Designing a minibinder against a Streptomyces HEAT repeat protein

An arginine stands out on this site, a long, positively charged side chain on a helix otherwise rich in small and hydrophobic residues. It belongs to the target, a HEAT repeat protein from Streptomyces, or possibly one domain of it. The structures and binding effects described here all come from computation, and none is a laboratory measurement.

Target sequence: MPHDPSKTWLDALALLERDEAHLRLGAIAVMKRLTADNKDLVAPSAEVLQRALHQWEKDEPDLHQDVQTAAKELVATLTGQDPQQPGGPGRSS

Starting binder, 86 residues: MSRRERRRAQRRRALRRAAEIAQMPEELLAIAINVMKRLARGEPLDELERIARREIRRVMGDGPEAAEAIEVVSDFLEVVEEARQQ

Modelled complex:
Amino acid sequence: MPHDPSKTWLDALALLERDEAHLRLGAIAVMKRLTADNKDLVAPSAEVLQRALHQWEKDEPDLHQDVQTAAKELVATLTGQDPQQPGGPGRSS
Amino acid sequence: MSRRERRRAQRRRALRRAAEIAQMPEELLAIAINVMKRLARGEPLDELERIARREIRRVMGDGPEAAEAIEVVSDFLEVVEEARQQ
């Protein structure tokens, strides 16, 4: 494969850290695609997005609802794609 | 139109284009995110649009699908640049 998804993922992370909502939306869309194609990126992407969501909810919750919605939907997808324990666990509730 | 409404409309446009970018073939996706990152770092919009056009044409040729992809990426970059000027 001449393509390196790790580089694309790092570029998306750089955009997620910017203050501009539009760049964050682009980053989230790309991360959604990259995590669908690359399982190794699922867990680290979920962790990064959850961190970003906590910070954004603190800083500008009113102006970033579409960014927050997109990120929350992706986190939900990523955590559902990495379900732990069909057999053991307490359900988290 | 208020400043808040303008920013909201620009964000809605950006969301639409980002969804279209995410559906692109892998080589185009890599081009798009690379030029977005370079715009974020301060490289000039007109240079990045030229680069995106060249690279998309290299991958897809000159047909209507290439023209559409160029428009989607360019429009996204333009929305980001407009928002920065506010």

That arginine is target R33, which initially hydrogen-bonds to the binder's backbone near the end of helix 1. Binder helix 2 lies across target L15 and V30, while helices 1 and 4 approach target H22. Each step mutates the binder and is compared with the running best, at first the starting design.

Step 1. A22→V + F76→Y changes an alanine that rests on target A29 and bonds through its backbone to target R33, and a phenylalanine that grazes target H22 and G26. The pair ranks worse. V22 adds contact with target V30 and Y76 hydrogen-bonds to the backbone of target H22, but binder R11 and I33 lose some packing. The added bulk may shift the fit, though neither mutation can be singled out.

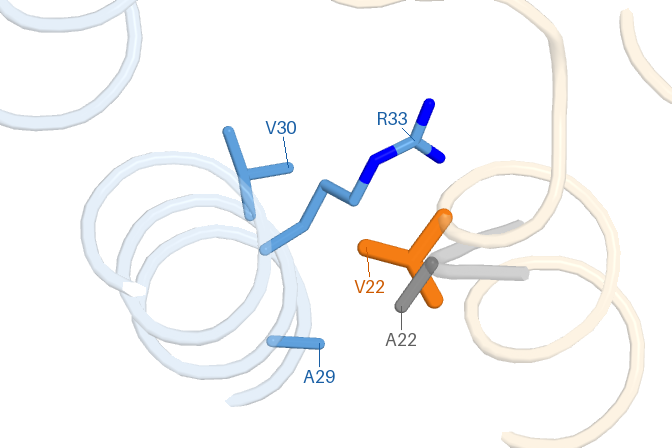
A22→V near target A29, V30 and R33, with the old side chain gray, the new one orange and target residues blue. Each close-up shows one of several predicted models, with close polar atoms joined by dashes; the discussion ignores those that don't recur across predictions.

Step 2. L29→F + A40→F places aromatic rings on helix 2, where L29 lies against target V30 and R33, and A40 touches target R18 and bonds to it through the backbone. Computed binding goes down sharply. No reliable bound arrangement emerges, perhaps because one or both rings lack room.

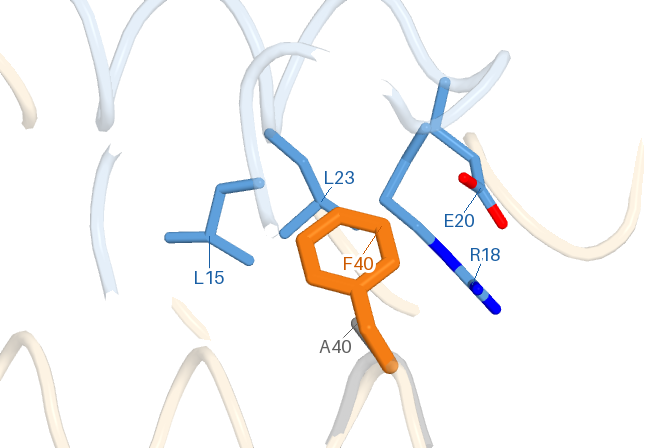
A40→F, overlaid on the earlier design's pose, with target L15, R18, E20 and L23.

Step 3. E26→L replaces a helix 2 glutamate that touches target H3 and sits near the like charge of target D37. The mutation is predicted to be tolerated, with little change, and is not kept. Leucine still touches target H3. Removing the repulsion brings no evident gain, possibly because water already screens these charges.

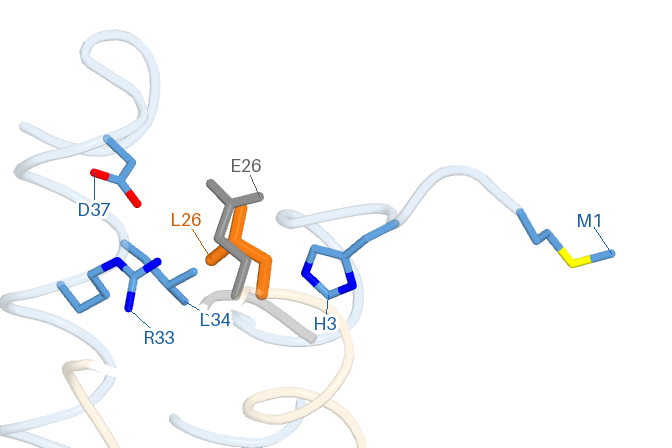
E26→L with target M1, H3, R33, L34 and D37.

Step 4. V72→I enlarges a helix 4 residue that has no persistent contact with the target. It ranks about the same, so valine stays. Isoleucine also remains clear of the target, and the extra carbon probably has little to act on.

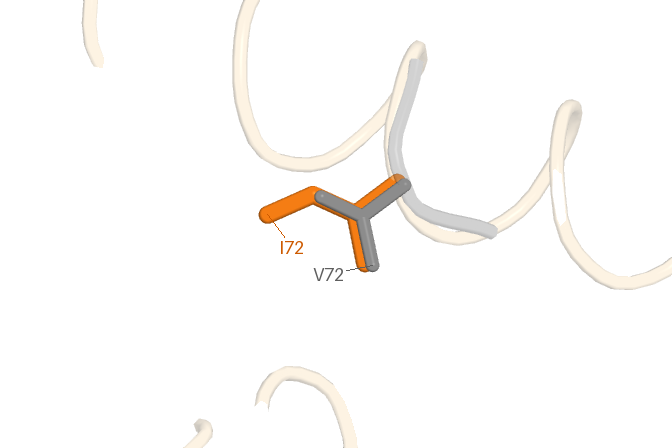
V72→I, with no target residue close enough to draw.

Step 5. R84→F alters a helix 4 arginine that forms a salt bridge with target E20 while lying near the positive target R18. Computed binding goes down. The ring settles against target E20 and L23, and new hydrogen bonds appear elsewhere, but binder R11, I33 and A40 lose packing. A hydrophobic ring is probably a poorer partner for a carboxylate than arginine is.

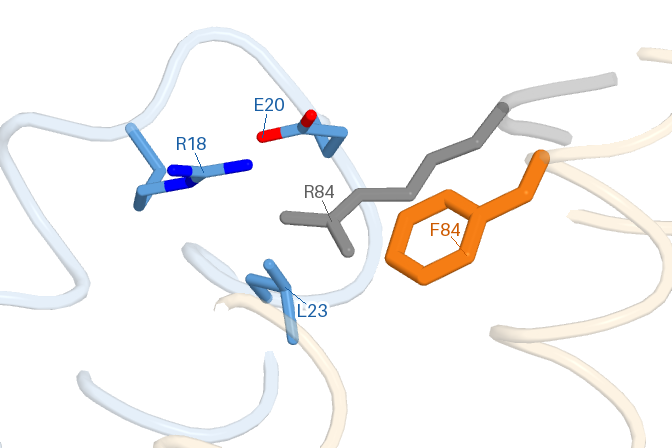
R84→F with target R18, E20 and L23.

Step 6. F76→H swaps the helix 4 ring that skims target H22 and G26 for a smaller, more polar one. This is predicted to be damaging. Histidine holds no lasting target contact, and binder R11 slips off target A21, H22 and L25. With tyrosine also present in a poorer design, a nonpolar ring may help support this region.

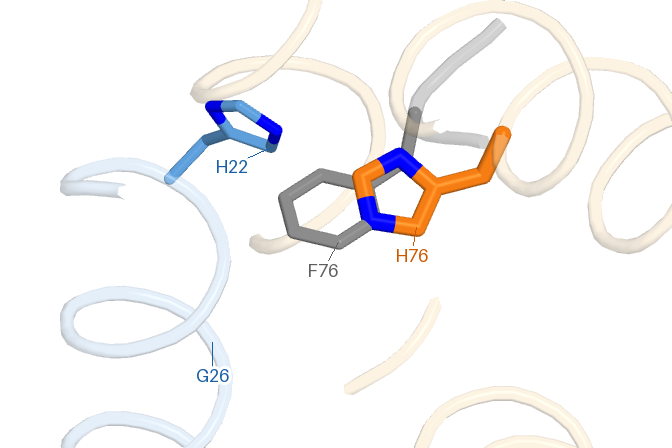
F76→H with target H22 and G26.

Step 7. A18→P + A40→R changes a helix 1 alanine lightly touching target L25, G26 and A29, and the alanine beside target R18. The variant ranks far worse, and the model cannot place it with confidence. Proline may kink the helix, while the new arginine may crowd and repel target R18. Either could suffice.

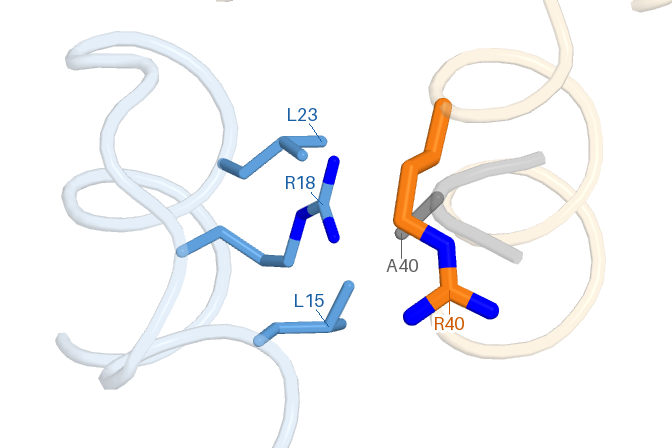
A40→R with target L15, R18 and L23.

Step 8. I33→D puts a negative charge on helix 2, where isoleucine sits among target T8, D11, A12, L15 and V30. The mutation is predicted to be severely damaging, leaving no dependable model of the complex. Aspartate would have to shed its water in a largely hydrophobic patch, next to the like charge of target D11, which likely explains the loss.

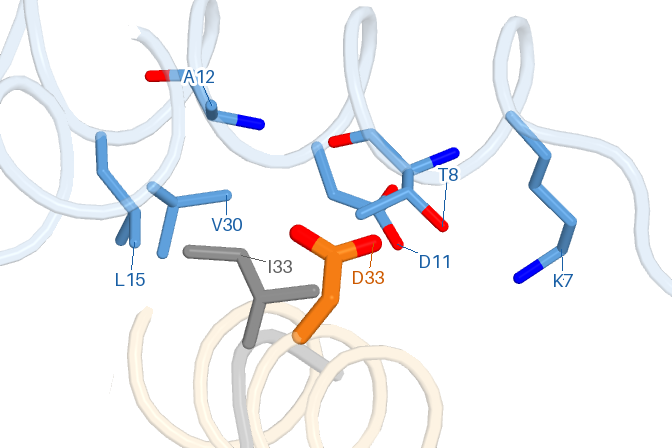
I33→D, overlaid on the earlier design's pose, with target K7, T8, D11, A12, L15 and V30.

Step 9. A22→W brings the largest side chain to the alanine beside target A29 and R33. Computed binding goes down steeply. The binder has no well-defined placement, suggesting that the end of helix 1 lies too close to the target to admit an indole ring.

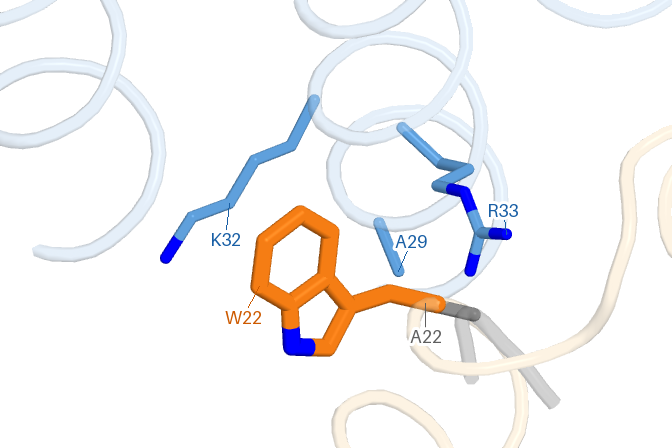
A22→W with target A29, K32 and R33.

Step 10. R11→V + I33→F changes the isoleucine in the hydrophobic patch and a helix 1 arginine that lies along target A21, H22 and L25 and salt-bridges to target D66. Together they rank far worse, with no trustworthy bound structure. Valine cannot make the salt bridge and phenylalanine may overfill the patch, but these effects cannot be separated.

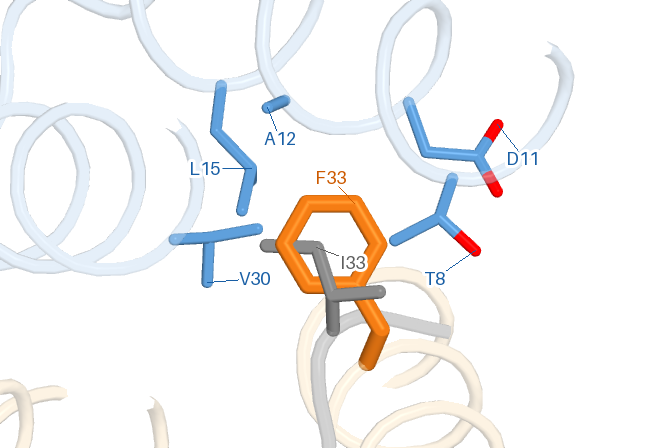
I33→F with target T8, D11, A12, L15 and V30.

Step 11. A14→G removes a helix 1 methyl group that rests on target H22. Computed binding is essentially unchanged, and alanine is retained. Glycine only brushes that histidine, while binder F76 moves into contact with it, perhaps making up the difference.

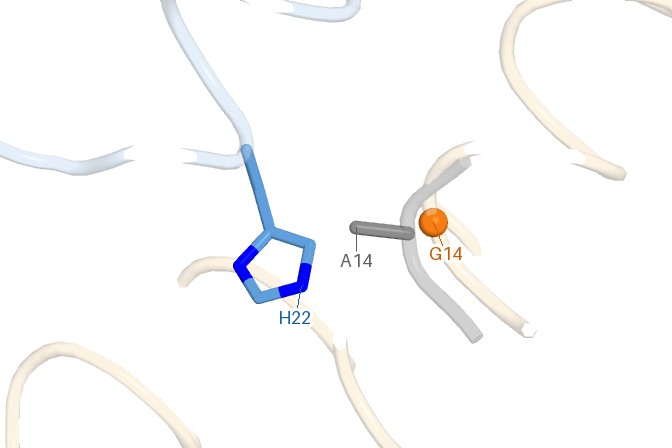
A14→G with target H22.

Step 12. A22→S adds a hydroxyl to the alanine that touches target A29 and bonds through its backbone to target R33. The design ranks far better and becomes the running best. S22 contacts target A29 and K32, and the backbone bond to target R33 passes to binder Q23. Binder I21 now reaches target A29 and binder L15 reaches target D66, although binder R11 loses some packing. Serine probably suits a tight spot bordered by charged residues, being both small and polar, but no serine hydrogen bond appears to account for so large a gain.

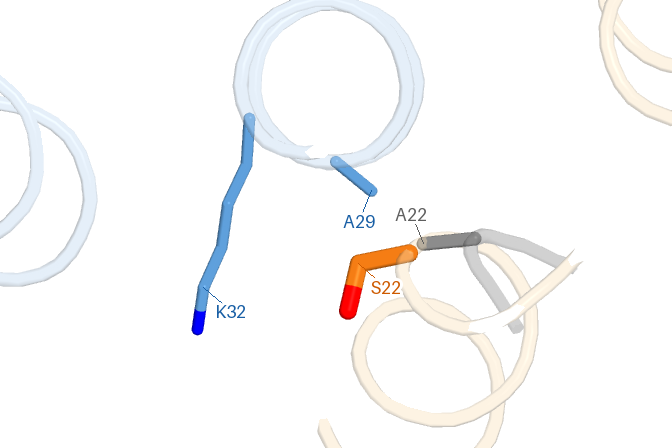
A22→S with target A29 and K32.

Step 13. A30→P + I33→V changes a helix 2 alanine that grazes target H3 and T8, and the isoleucine spanning target T8, D11, A12, L15 and V30. The pair is predicted to be advantageous and joins S22 in the running best. P30 only brushes target T8, V33 keeps just target D11 and L15, and binder Q23 loses its bond to target R33. These reduced contacts do not explain the gain. Valine may fit with less strain, or proline may reshape the early part of the helix; neither is tested alone.

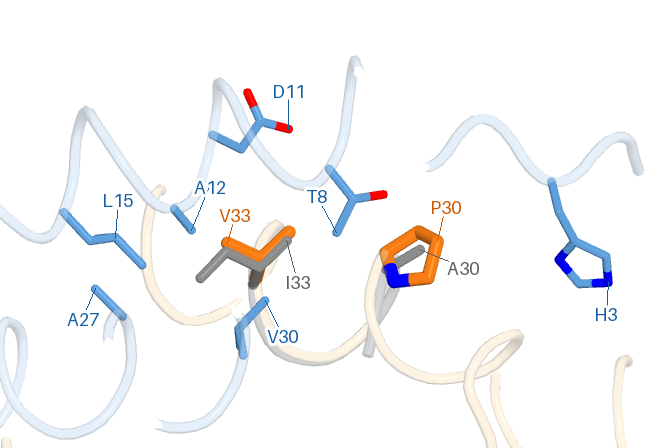
I33→V + A30→P with target H3, T8, D11, A12, L15, A27 and V30.

Step 14. L29→A + K37→E shortens the leucine now lying on target V30, R33 and L34, and reverses the charge of a helix 2 lysine salt-bridged to target D11. Computed binding goes down heavily, and no convincing complex forms in the model. Lost hydrophobic packing and a new repulsion between carboxylates are both plausible causes.

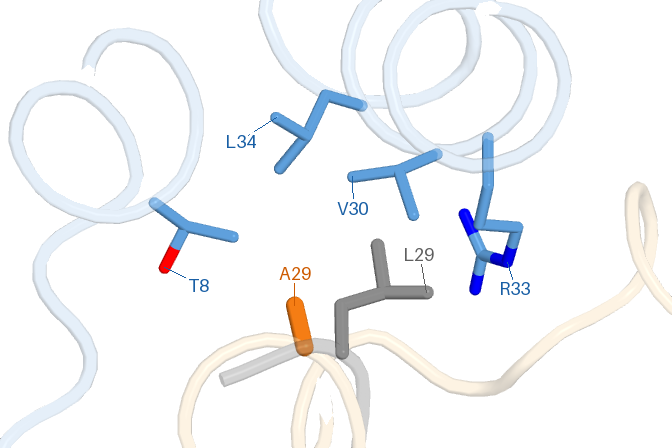
L29→A, overlaid on the earlier design's pose, with target T8, V30, R33 and L34.

Step 15. A40→T + A83→L enlarges the alanine against target R18 and a helix 4 alanine at the fringe of target H22. The result ranks worse. T40 touches target R18 and L23, and L83 meets target H22, while binder V79 loses its hold on that histidine. The larger side chains may be displacing useful packing.

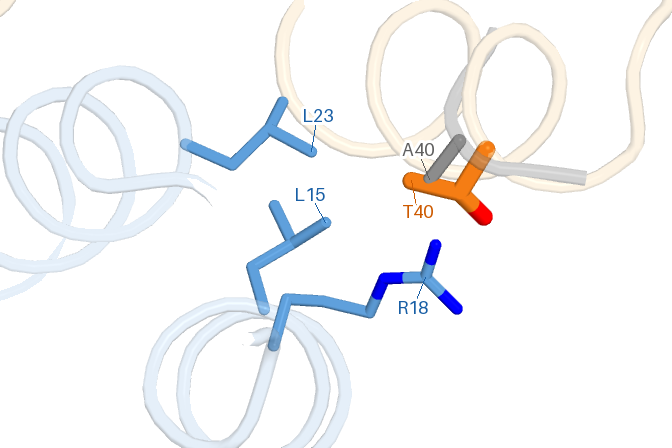
A40→T with target L15, R18 and L23.

Step 16. P25→L + R58→Y changes a loop proline just touching target R33 and a helix 3 arginine just touching target M1. This is predicted to be highly damaging, and the binder's position becomes uncertain. Such light contacts hardly explain it. The proline may shape the turn into helix 2, or the arginine may support the binder's own fold.

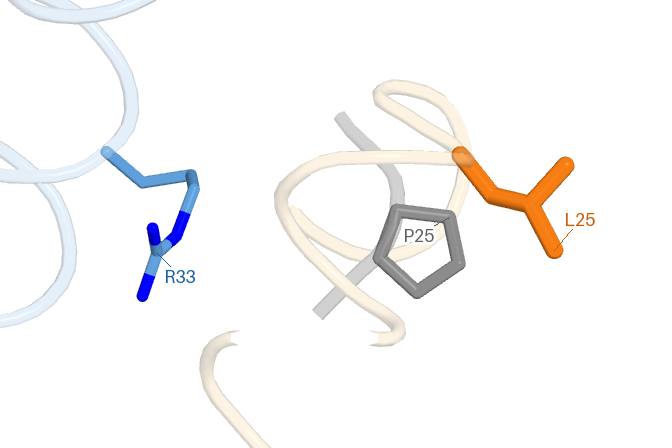
P25→L with target R33.

Step 17. L15→K + V33→F replaces a helix 1 leucine against target L25 and D66, and the valine against target D11 and L15. The variant ranks far worse and yields no credible bound model. Lysine could pair with target D66 but would sacrifice hydrophobic packing. Phenylalanine at binder position 33 again accompanies a large loss, which hints at crowding without isolating it.

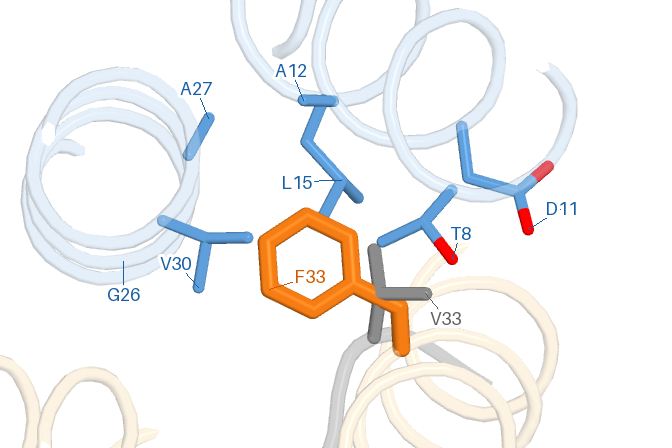
V33→F with target T8, D11, A12, L15, G26, A27 and V30.

Step 18. A83→L, this time alone, enlarges the alanine at the edge of target H22. Computed binding goes down. Leucine finds no stable target contact, and binder A14, V33 and F76 lose or exchange partners. The bulk seems to unsettle the interface, so this mutation could account for step 15 without any harm from T40.

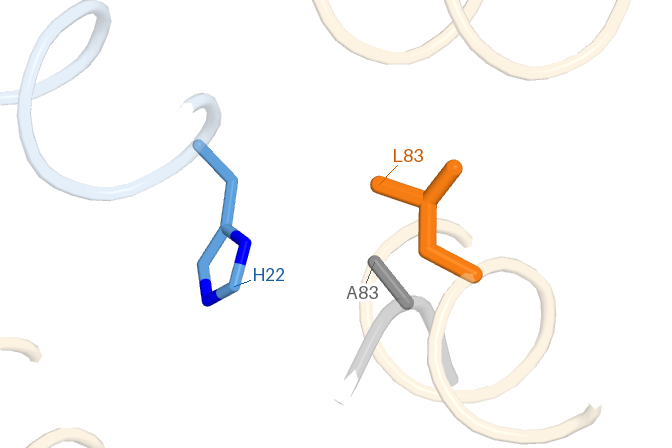
A83→L with target H22.

Step 19. K37→H + R41→K changes the lysine paired with target D11 and a helix 2 arginine with no regular target contact. The pair ranks level with the running best and is not kept. H37 hydrogen-bonds to the backbone of target D11 and touches target A14 and L15, while K41 stays out of contact. These additions may offset the lost salt bridges from binder K37 to target D11 and from binder R84 to target E20.

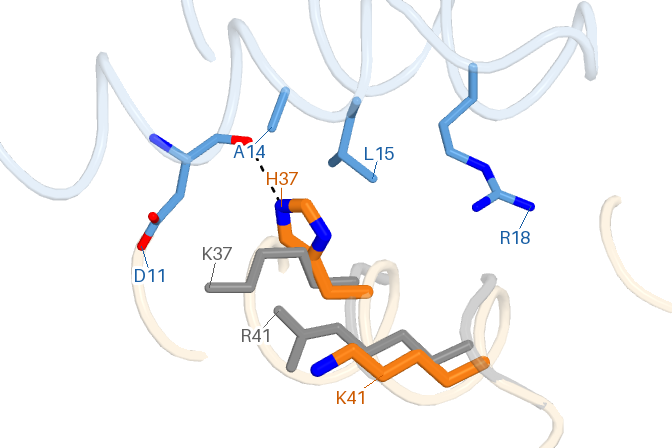
K37→H + R41→K with target D11, A14, L15 and R18.

The best design overall comes from step 13 and carries A22→S + A30→P + I33→V. It ranks far better than the start, and its interface is predicted with confidence.

Final sequence: MSRRERRRAQRRRALRRAAEISQMPEELLPIAVNVMKRLARGEPLDELERIARREIRRVMGDGPEAAEAIEVVSDFLEVVEEARQQ

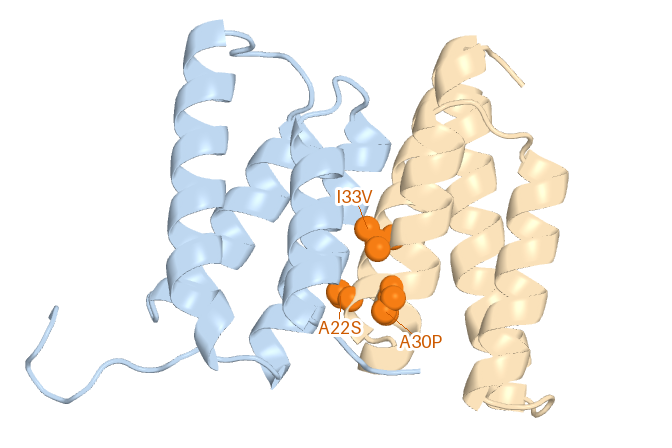
The whole final complex, with the target pale blue, the binder pale orange and side chains that differ from the start as orange spheres.

The predictions favor a compact, largely hydrophobic core on this target. Binder L29 covers target V30, R33 and L34, binder V33 and M36 meet target L15, and binder L15 rests on target L25. Binder F76, V79 and V80 line the stretch containing target H22, L23 and G26. Position 33 does best as valine, in company with P30. The clearest gain comes from small, polar serine at binder position 22, beside target A29 and K32, while the backbone of binder M24 bonds to target R33.

Around that core, the predictions favor positive side chains facing the target's acids: binder R11 with target D66, binder R84 with target E20, and binder K37 with target D11, although histidine appears tolerated at 37. Binder positions 14, 26 and 72 each accept the one alternative tried.

Single mutations argue against tryptophan at binder position 22, aspartate at 33, histidine at 76, leucine at 83 and phenylalanine at 84. Paired mutations give less certain warnings against a ring at 33, larger residues at 40, and replacing binder P25 or L29. In these models, a side chain of suitable size and polarity matters more than one that simply touches more of the target.